The starting design was an antibody Fv modelled against a small ubiquitin-related modifier (SUMO) from Glomeraceae fungi. Its VH domain gripped an exposed loop and a nearby acidic patch, while VL leaned against the target's β-sheet. The structures and binding effects described here were all computed rather than measured, and may be mistaken.

Target sequence: MAFDDQSSSQIIRTDAVDPFISLRVIGNDRNEMTFRVKKTKPLQKLMEIYSERNGLSIGTLRFLYDGFRIKNDDTPESLEMENGDAIDVMVEQTGGGF

Starting design: VH: EVQLVESGGGLVQPGGSLRLSCAASGFSIRKRRMHWVRQAPGKGLEWVAYIYPKFDKTSYADSVKGRFTISADTSKNTAYLQMNSLRAEDTAVYYCARSGSFSSGRSGSDYWGQGTLVTVSS VL: DIQMTQSPSSLSASVGDRVTITCRASQSITYFLAWYQQKPGKAPKLLIYSADDLQSGVPSRFSGSGSGTDFTLTISSLQPEDFATYYCQQKNPNSVTFGQGTKVEIK

Co-folded model of the target and the binder:
Amino acid sequence: MAFDDQSSSQIIRTDAVDPFISLRVIGNDRNEMTFRVKKTKPLQKLMEIYSERNGLSIGTLRFLYDGFRIKNDDTPESLEMENGDAIDVMVEQTGGGF
Amino acid sequence: EVQLVESGGGLVQPGGSLRLSCAASGFSIRKRRMHWVRQAPGKGLEWVAYIYPKFDKTSYADSVKGRFTISADTSKNTAYLQMNSLRAEDTAVYYCARSGSFSSGRSGSDYWGQGTLVTVSS
Amino acid sequence: DIQMTQSPSSLSASVGDRVTITCRASQSITYFLAWYQQKPGKAPKLLIYSADDLQSGVPSRFSGSGSGTDFTLTISSLQPEDFATYYCQQKNPNSVTFGQGTKVEIK
Repeated sequence: MAFDDQSSSQIIRTDAVDPFISLRVIGNDRNEMTFRVKKTKPLQKLMEIYSERNGLSIGTLRFLYDGFRIKNDDTPESLEMENGDAIDVMVEQTGGGF
Repeated sequence: EVQLVESGGGLVQPGGSLRLSCAASGFSIRKRRMHWVRQAPGKGLEWVAYIYPKFDKTSYADSVKGRFTISADTSKNTAYLQMNSLRAEDTAVYYCARSGSFSSGRSGSDYWGQGTLVTVSS
Repeated sequence: DIQMTQSPSSLSASVGDRVTITCRASQSITYFLAWYQQKPGKAPKLLIYSADDLQSGVPSRFSGSGSGTDFTLTISSLQPEDFATYYCQQKNPNSVTFGQGTKVEIK
């Protein structure tokens, strides 16, 4: 008696939705760092890690998505970000007036 | 295929009003800055306004503030420029353009309409 | 507003010449600058964005350089089809400004 439809445990494919996205963070010098972040988590941590890795105080930087300042509690989901989207980092005295 | 089609240009008297439309196809205007840029006969390009529907953001050149209003209807995929209190110096070809897919400073306007002529004359 | 000053206002050159057009911003715009080509009776065409990035479909003889306040468009070997007017444009988050244009005539 053969079995093996047990081994065929047909996993329904639900992998189309990834809870993470990759974001490109691009500084004034155009150097780029890539972050993989959860879509539902605030971007504050990303901004903190970027600042620390570049030896800068977060208070001297502005993080812009599509030209808008990212607030601490903004998430990839709330800003409708897509995989591969870019965040621009500007030094405070070079920031526009967002 | 990305297309932008301007309409609504024409002849109008000083002090009059016109409404321009920019019908977009092949992309959604919701996540793009949509620009109006004008060019007076024999002159250079002058940016007029943009709208970014996703963030409900508008911006205007000083020369048109208080007289022109940019708007968008994302259900019709169309941007509009309401022009009031028109002056002779507003005579120009008006182009609609979209920004590229990246942030505001990183990309230029990659697609433009053919333009619509506005003539302000007695 | 940020003023954008182009020079020269016009020039004439021969096919095969290297052509350089400059654009100066009244204050730093980092690298948020685009270059456009416009032929008579046509809408502008994007050549360069982000100061030095070549738009898809634009010939490699076009290049851009600069950051901060001083920017350059270079055509390494001018072709007959490059007769046009060229504009720089700054796009900071709050405003957009074009330069006055540079007319390039081919001898």

Numbering runs sequentially along each chain. In VH, Arg30 and Lys31 formed salt bridges with target Glu80 and Glu82, while Arg33, Tyr52, Lys54, Phe55 and Lys57 surrounded the target loop from Tyr65 to Phe68. VH Arg106 reached target Asp88. In VL, Tyr31, Ser50, Asp52 and Asp53 gathered around the target's own Arg30, Phe32 rested on its Met90, and Pro93 on its Gly67.

The first variant combined VH R106K with VL Y31Q. The arginine had paired with target Asp88, close to the like-charged Arg24, and the tyrosine had lain against target Arg30. The modelled interface deteriorated sharply, and no reliable pose emerged. Lysine keeps the charge but lacks arginine's broad hydrogen-bonding head, and glutamine lacks a ring, so either could have contributed.

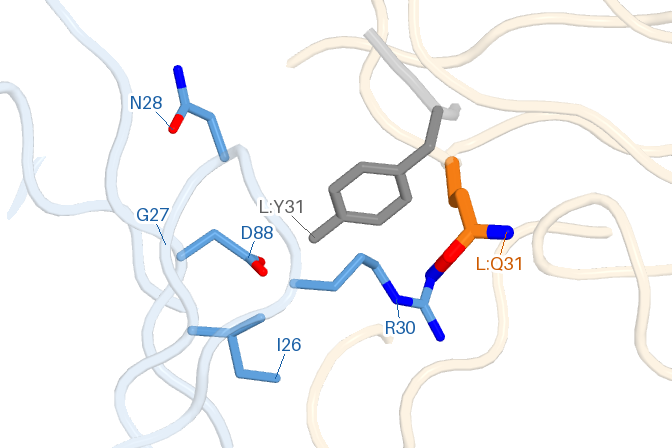
VL Y31Q near target Asn28, Arg30 and Asp88, with the old side chain gray, the new one orange and target residues blue. Each close-up shows one of several predicted models, with close polar atoms joined by dashes; the text counts only contacts that most of the models share.

Next, VH R33Q accompanied VL F32S, D53G and P93K. The original residues had touched, respectively, the target's Asp66 backbone, Met90, Arg30 and Gly67. This variant came out far behind in the prediction and could not be placed with confidence. Disturbing polar and hydrophobic anchors together probably removed too much support.

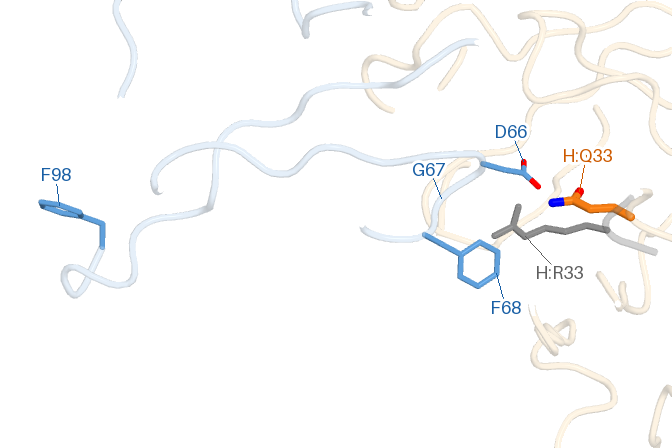
VH R33Q beside target Asp66, Gly67 and Phe68.

VH M34I, P53L and K57Y were tried with VL N94D. Of the old residues, only Lys57 had a steady contact, with target Phe68. The set was predicted to be neutral. Tyr57 took over that contact, the other three positions stayed out of the interface, and VH Lys54 gained a hydrogen bond to the target's Glu80 backbone. The starting design remained the best design so far.

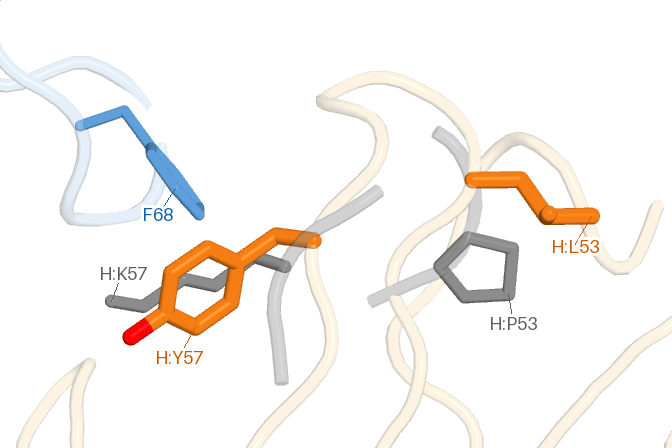
VH K57Y and P53L with target Phe68.

Another variant joined VH R106Y to VL S50D, D53W and N94L. Arg106 and Asp53 had made salt bridges to target Asp88 and Arg30, Ser50 had a backbone hydrogen bond with that arginine, and Asn94 had no stable partner. The modelled interaction got weaker. The backbone bond survived, but the new aromatic residues only grazed the target, and VL Pro93 left Gly67. Large rings seemed poor replacements for matched charges here.

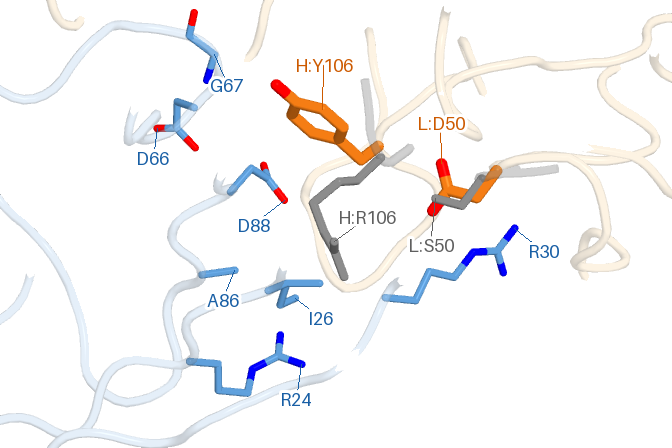
VH R106Y and VL S50D near target Arg24, Arg30, Gly67 and Asp88.

VH F55L, F102K and R106I were then paired with VL P93H. Phe55 had covered target Tyr65, Phe68 and Leu79, Phe102 had brushed Asp66, Arg106 had bridged to Asp88, and Pro93 had met Gly67. The variant underperformed in silico. Lys102 gained a salt bridge to target Asp85 and a hydrogen bond to Tyr65, and His93 bonded to Arg62. However, Leu55 kept only Phe68 and Ile106 touched Gly67 instead of Asp88, losses that may have outweighed the gains.

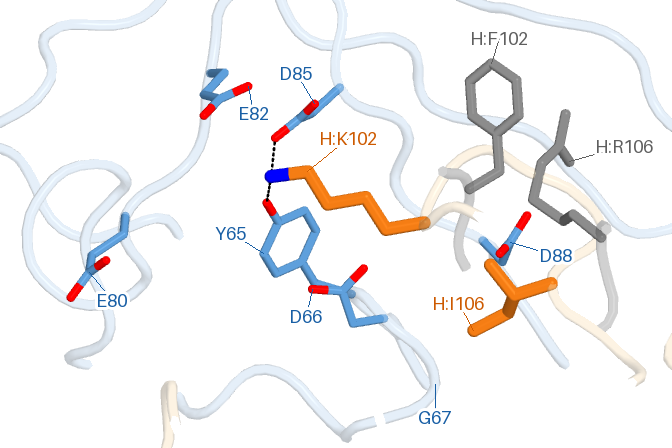
VH F102K and R106I near target Tyr65, Asp66, Gly67, Asp85 and Asp88.

VH R33D and VL T30V replaced an arginine bonded to the target's Asp66 backbone and a threonine that skimmed its Asn28 and Met90. The pair was predicted to be strongly deleterious, leaving no dependable pose. R33D was the likelier cause, since it removed a hydrogen-bond donor and put a negative charge near an acidic loop.

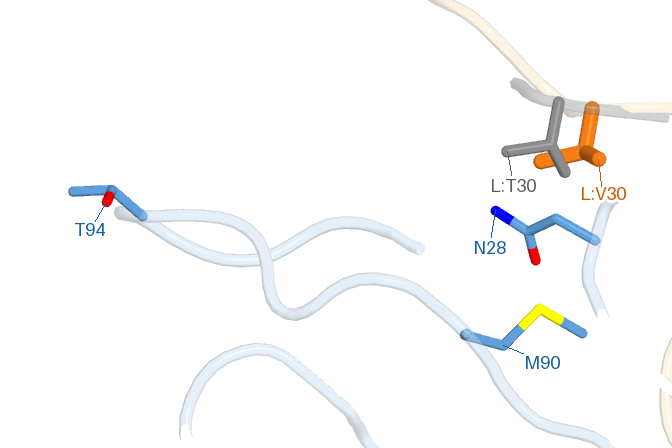
VL T30V near target Asn28, Met90 and Thr94.

The next variant carried VH F55R and K57Y. Both old residues had touched target Phe68, and Phe55 had also reached Tyr65 and Leu79. The modelled interface improved, making this the best design so far, and both substitutions were carried forward. Arg55 and Tyr57 each lay against Phe68, while VH Lys54 exchanged its hydrogen bond to Tyr65 for a salt bridge with Asp66. Arginine can stack on a ring while complementing acidic surroundings, which may explain the gain. K57Y had appeared in a neutral set, hinting at a role for Arg55, although neither was tested alone.

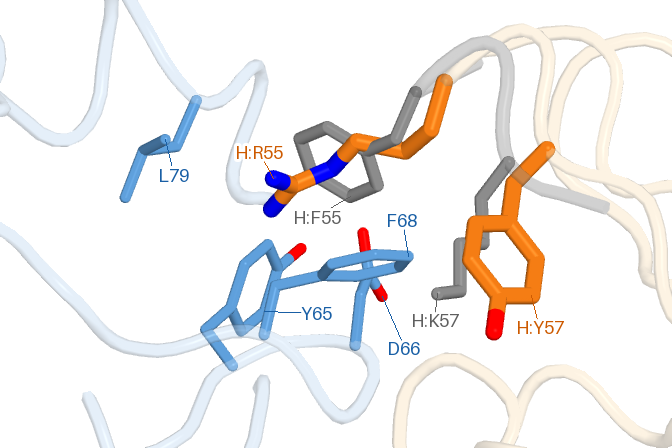
VH F55R and K57Y with target Tyr65, Asp66, Phe68 and Leu79.

On this new background, VL Y31Q was combined with VL A51L. Tyr31 now hydrogen-bonded to target Asp88 as well as resting on Arg30, which Ala51 just grazed. The variant came out behind in the prediction. Gln31 made only a glancing contact with target Asn28, and Leu51 found no steady partner. Losing the ring's cover over the arginine was a plausible cause.

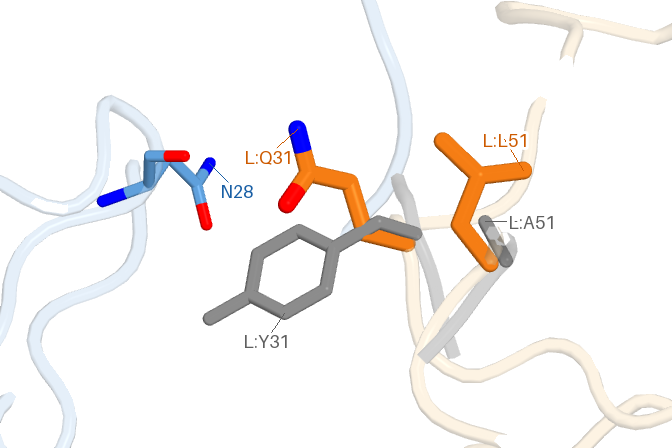
VL Y31Q and A51L near target Asn28, with the old binder superimposed on the new pose.

VH R30A, R33M, S104H and R106D came next. The arginines had engaged target Glu80, the Asp66 backbone and Asp88, whereas Ser104 had no lasting contact. The modelled interaction got much weaker, with no trustworthy pose. Stripping positive charge from a binder facing an acidic surface probably hurt, and Asp106 may have repelled Asp88.

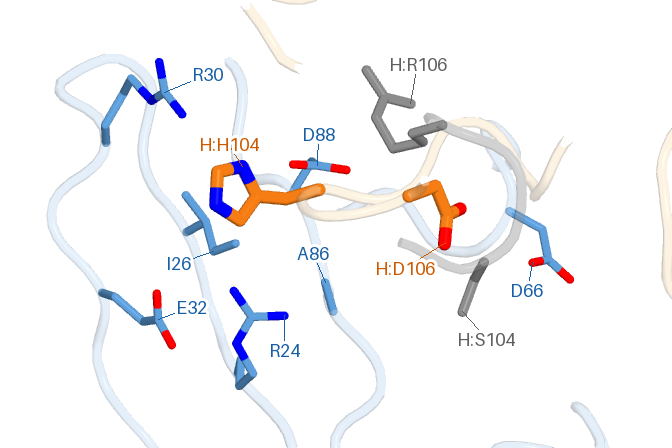
VH S104H and R106D near target Arg24, Asp66 and Asp88, with the variant superimposed on the earlier design's pose.

VH R55F restored the original residue where arginine had rested on target Phe68, and VH G105L enlarged a position with no steady contact. Together they underperformed in silico. Phe55 touched target Tyr65 and Phe68, and Leu105 reached Gly67 and Phe98, but VH Lys54 lost its salt bridge to Asp66. The added hydrophobic contact apparently did not make up for the poorer charge match.

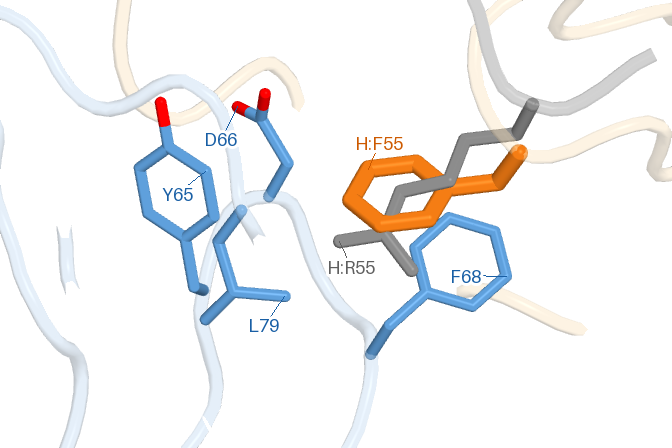
VH R55F with target Tyr65, Asp66, Phe68 and Leu79.

A further variant combined VH R30Q and F102Y with VL Y31L and F32Y. VH Arg30 had paired with target Glu80, and Phe102 had brushed Arg24. VL Tyr31 had contacted target Arg30 and Asp88, and Phe32 had covered Met90. The modelled interface deteriorated severely, and the pose became uncertain. The lost salt bridge, the missing ring at VL 31 and a new hydroxyl near methionine were all possible causes.

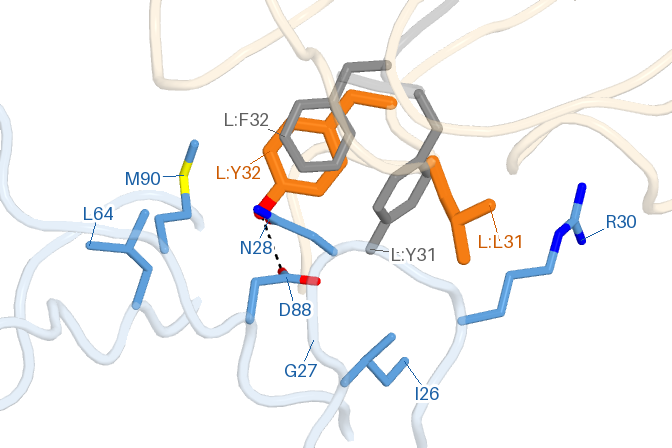
VL Y31L and F32Y near target Asn28, Arg30, Asp88 and Met90.

VH R55T and VL S50T altered the arginine lying on target Phe68 and the serine that shared a backbone hydrogen bond with target Arg30. The result fell far behind in the prediction. Thr50 preserved that bond, while Thr55 scarcely reached Phe68. This pointed to the short, uncharged side chain at VH 55 as the main problem.

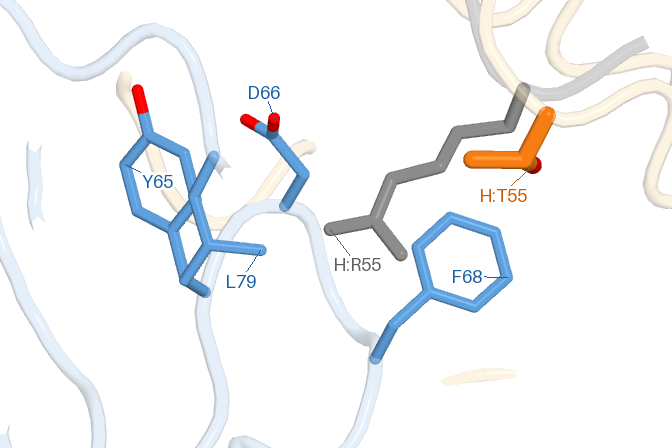
VH R55T with target Tyr65, Asp66, Phe68 and Leu79.

VH R55N and Y57N, both at the target Phe68 contact, were tried with VL Y31M and S50P. Tyr31 had touched target Arg30 and Asp88, and Ser50 had made the backbone bond with Arg30. The combination was predicted to be highly deleterious. Asn55 bonded to Asp66 but left Phe68, which Asn57 still touched. Met31 made only faint contacts, and Pro50 leaned on Arg30 without the hydrogen bond. The salt bridges from VH Arg106 and VL Asp53 also disappeared, suggesting that the disruption had spread.

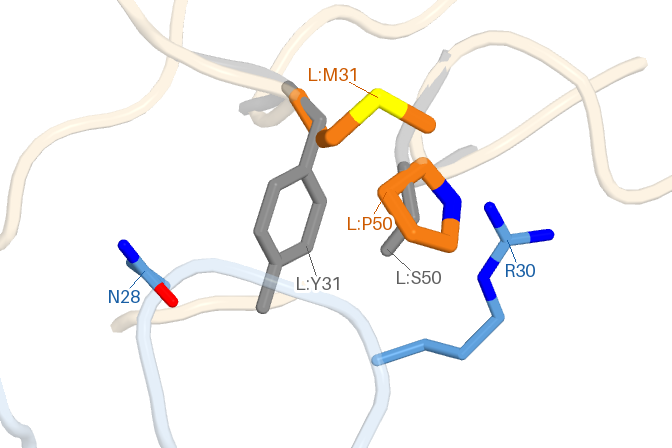
VL Y31M and S50P near target Asn28 and Arg30, with the old binder superimposed on the new pose.

VH S104A changed a residue without a stable partner, while VL D52S replaced an aspartate salt-bridged to target Arg30. The modelled interaction was essentially unchanged, and neither was kept. Ala104 grazed target Asp66 and Gly67, and Ser52 hydrogen-bonded to Arg30. The charge at VL 52 seemed dispensable, perhaps because neighbouring Asp53 still supplied one.

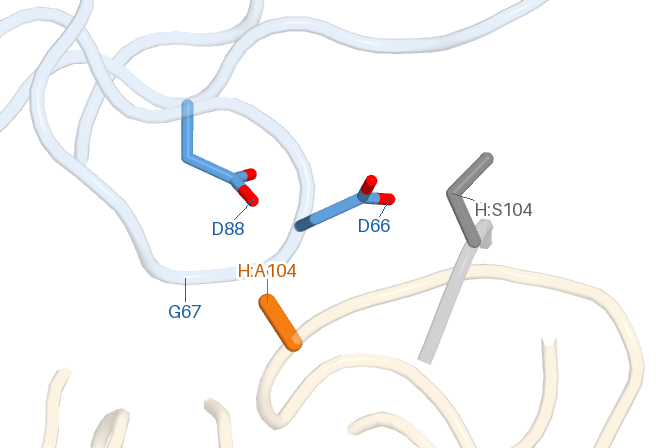
VH S104A near target Asp66, Gly67 and Asp88, with the old binder superimposed on the new pose.

VH R55F, F102G and G105L were then combined with VL Y31F. Arg55 had rested on target Phe68, Phe102 had skimmed Arg24, Gly105 had no steady contact, and Tyr31 had met Arg30 and Asp88. The modelled interaction weakened. Phe31 lay against target Asn28 and Arg30, Phe55 against Tyr65 and Phe68, and Leu105 against Gly67. VH Lys54 lost its Asp66 salt bridge and its packing against Glu80. That bridge had also vanished when R55F and G105L appeared before, casting suspicion on this pair.

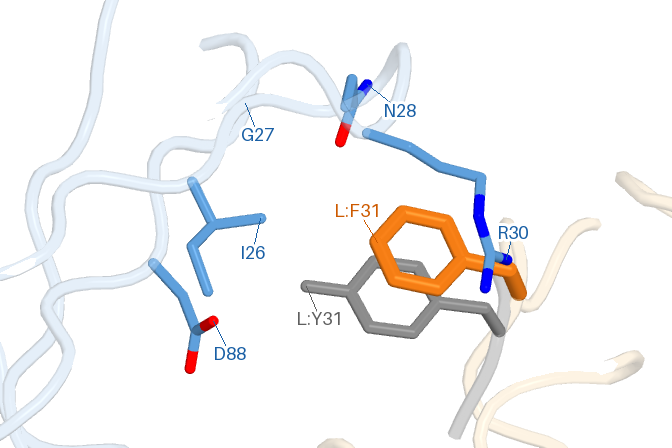
VL Y31F near target Asn28, Arg30 and Asp88.

VH R55F and Y57R exchanged the aromatic and basic characters of two residues on target Phe68. With them came VL P93V, at a light contact with Gly67, and N94D, at a position with no steady partner. The variant came out behind in the prediction. Both VH residues still touched Phe68, Phe55 also reached Leu79, and Val93 settled on Gly67. The contacts did not explain the decline, although arginine at VH 57 did not appear to stand in for arginine at 55.

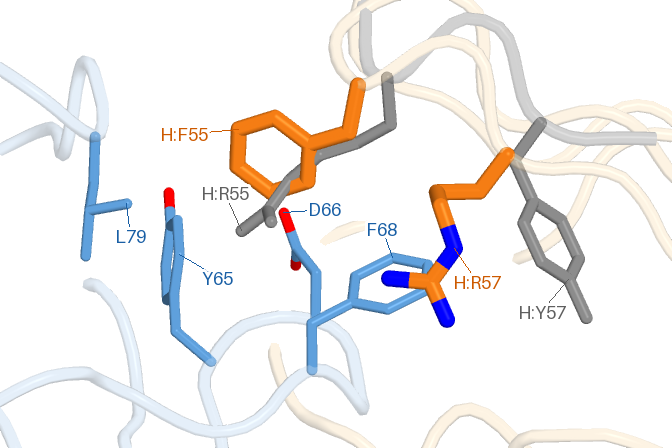
VH R55F and Y57R with target Tyr65, Asp66, Phe68 and Leu79.

VH F102G was next tried with VL Y31F, S50T and D52L. Phe102 had only brushed target Arg24. The three VL residues had all engaged target Arg30, through packing, a backbone hydrogen bond and a salt bridge, and Tyr31 had also bonded to Asp88. The variant outperformed in silico and became the best design so far, with all four substitutions retained. Phe31 covered target Asn28 and Arg30, Thr50 kept the backbone bond, and Leu52 lay against the arginine. Gly102 had no steady contact, while VH Arg55 gained a hydrogen bond to the target's Tyr65 backbone. Nonpolar cover around target Arg30, with VL Asp53 still pairing its charge, may have helped. No single substitution could be credited, since three had also appeared in weaker variants and D52L was never isolated.

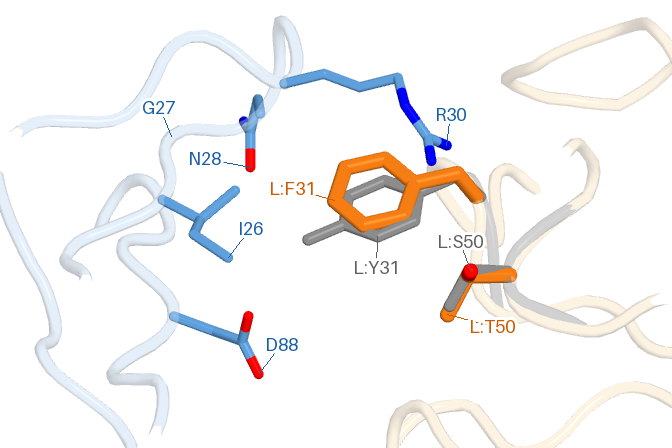
VL Y31F and S50T near target Asn28, Arg30 and Asp88.

VH K54Y and R55V replaced two neighbouring basic residues. Lys54 had engaged target Asp66, Glu80 and the Leu79 backbone, while Arg55 had touched Phe68 and the Tyr65 backbone. The modelled interface deteriorated greatly, and no convincing pose remained. Removing both charges beside the acidic patch was the likely reason.

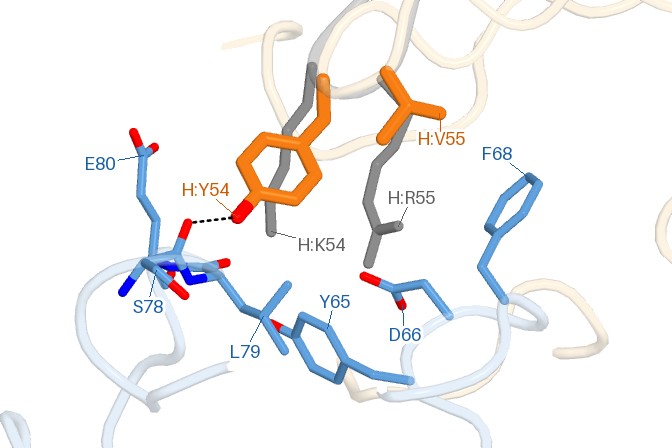
VH K54Y and R55V near target Tyr65, Asp66, Phe68, Leu79 and Glu80.

The best design overall carried VH F55R, K57Y and F102G with VL Y31F, S50T and D52L. It came out ahead of the starting design in the prediction, with moderate confidence in its modelled interface.

Final design: VH: EVQLVESGGGLVQPGGSLRLSCAASGFSIRKRRMHWVRQAPGKGLEWVAYIYPKRDYTSYADSVKGRFTISADTSKNTAYLQMNSLRAEDTAVYYCARSGSGSSGRSGSDYWGQGTLVTVSS VL: DIQMTQSPSSLSASVGDRVTITCRASQSITFFLAWYQQKPGKAPKLLIYTALDLQSGVPSRFSGSGSGTDFTLTISSLQPEDFATYYCQQKNPNSVTFGQGTKVEIK

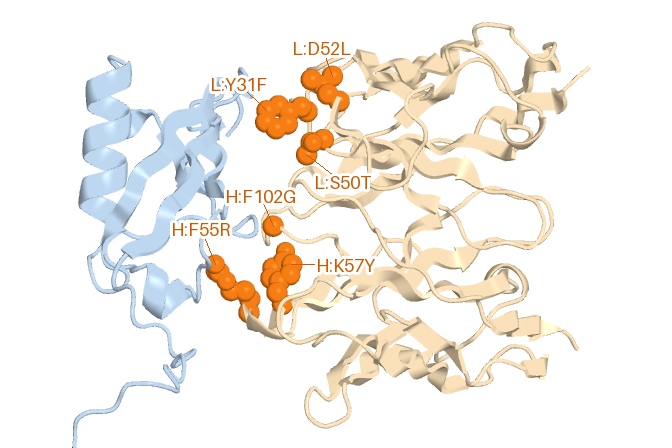
The whole final complex, with the target pale blue, the binder pale orange and side chains that differ from the start shown as orange spheres.

For this target, the predictions favored long, basic side chains facing the acidic surface: VH Arg30 and Lys31 at Glu80 and Glu82, VH Arg33 and Lys54 at Asp66, and VH Arg106 at Asp88. Target Phe68 was best served by broad, flat groups, namely VH Tyr52, Arg55 and Tyr57. Around target Arg30, the preferred arrangement was an aromatic ring at VL 31, serine or threonine at VL 50 and aspartate at VL 53, with room for leucine at VL 52. VL Phe32 and Pro93 supplied nonpolar contacts with target Met90 and Gly67, while VH 102 needed no large side chain.

The predictions argued against neutralizing or reversing the basic VH anchors, replacing VH Arg55, removing the ring at VL 31, or trading the anchoring salt bridges for hydrophobic bulk. Because every variant changed several residues, these preferences are inferences from recurring patterns in the models.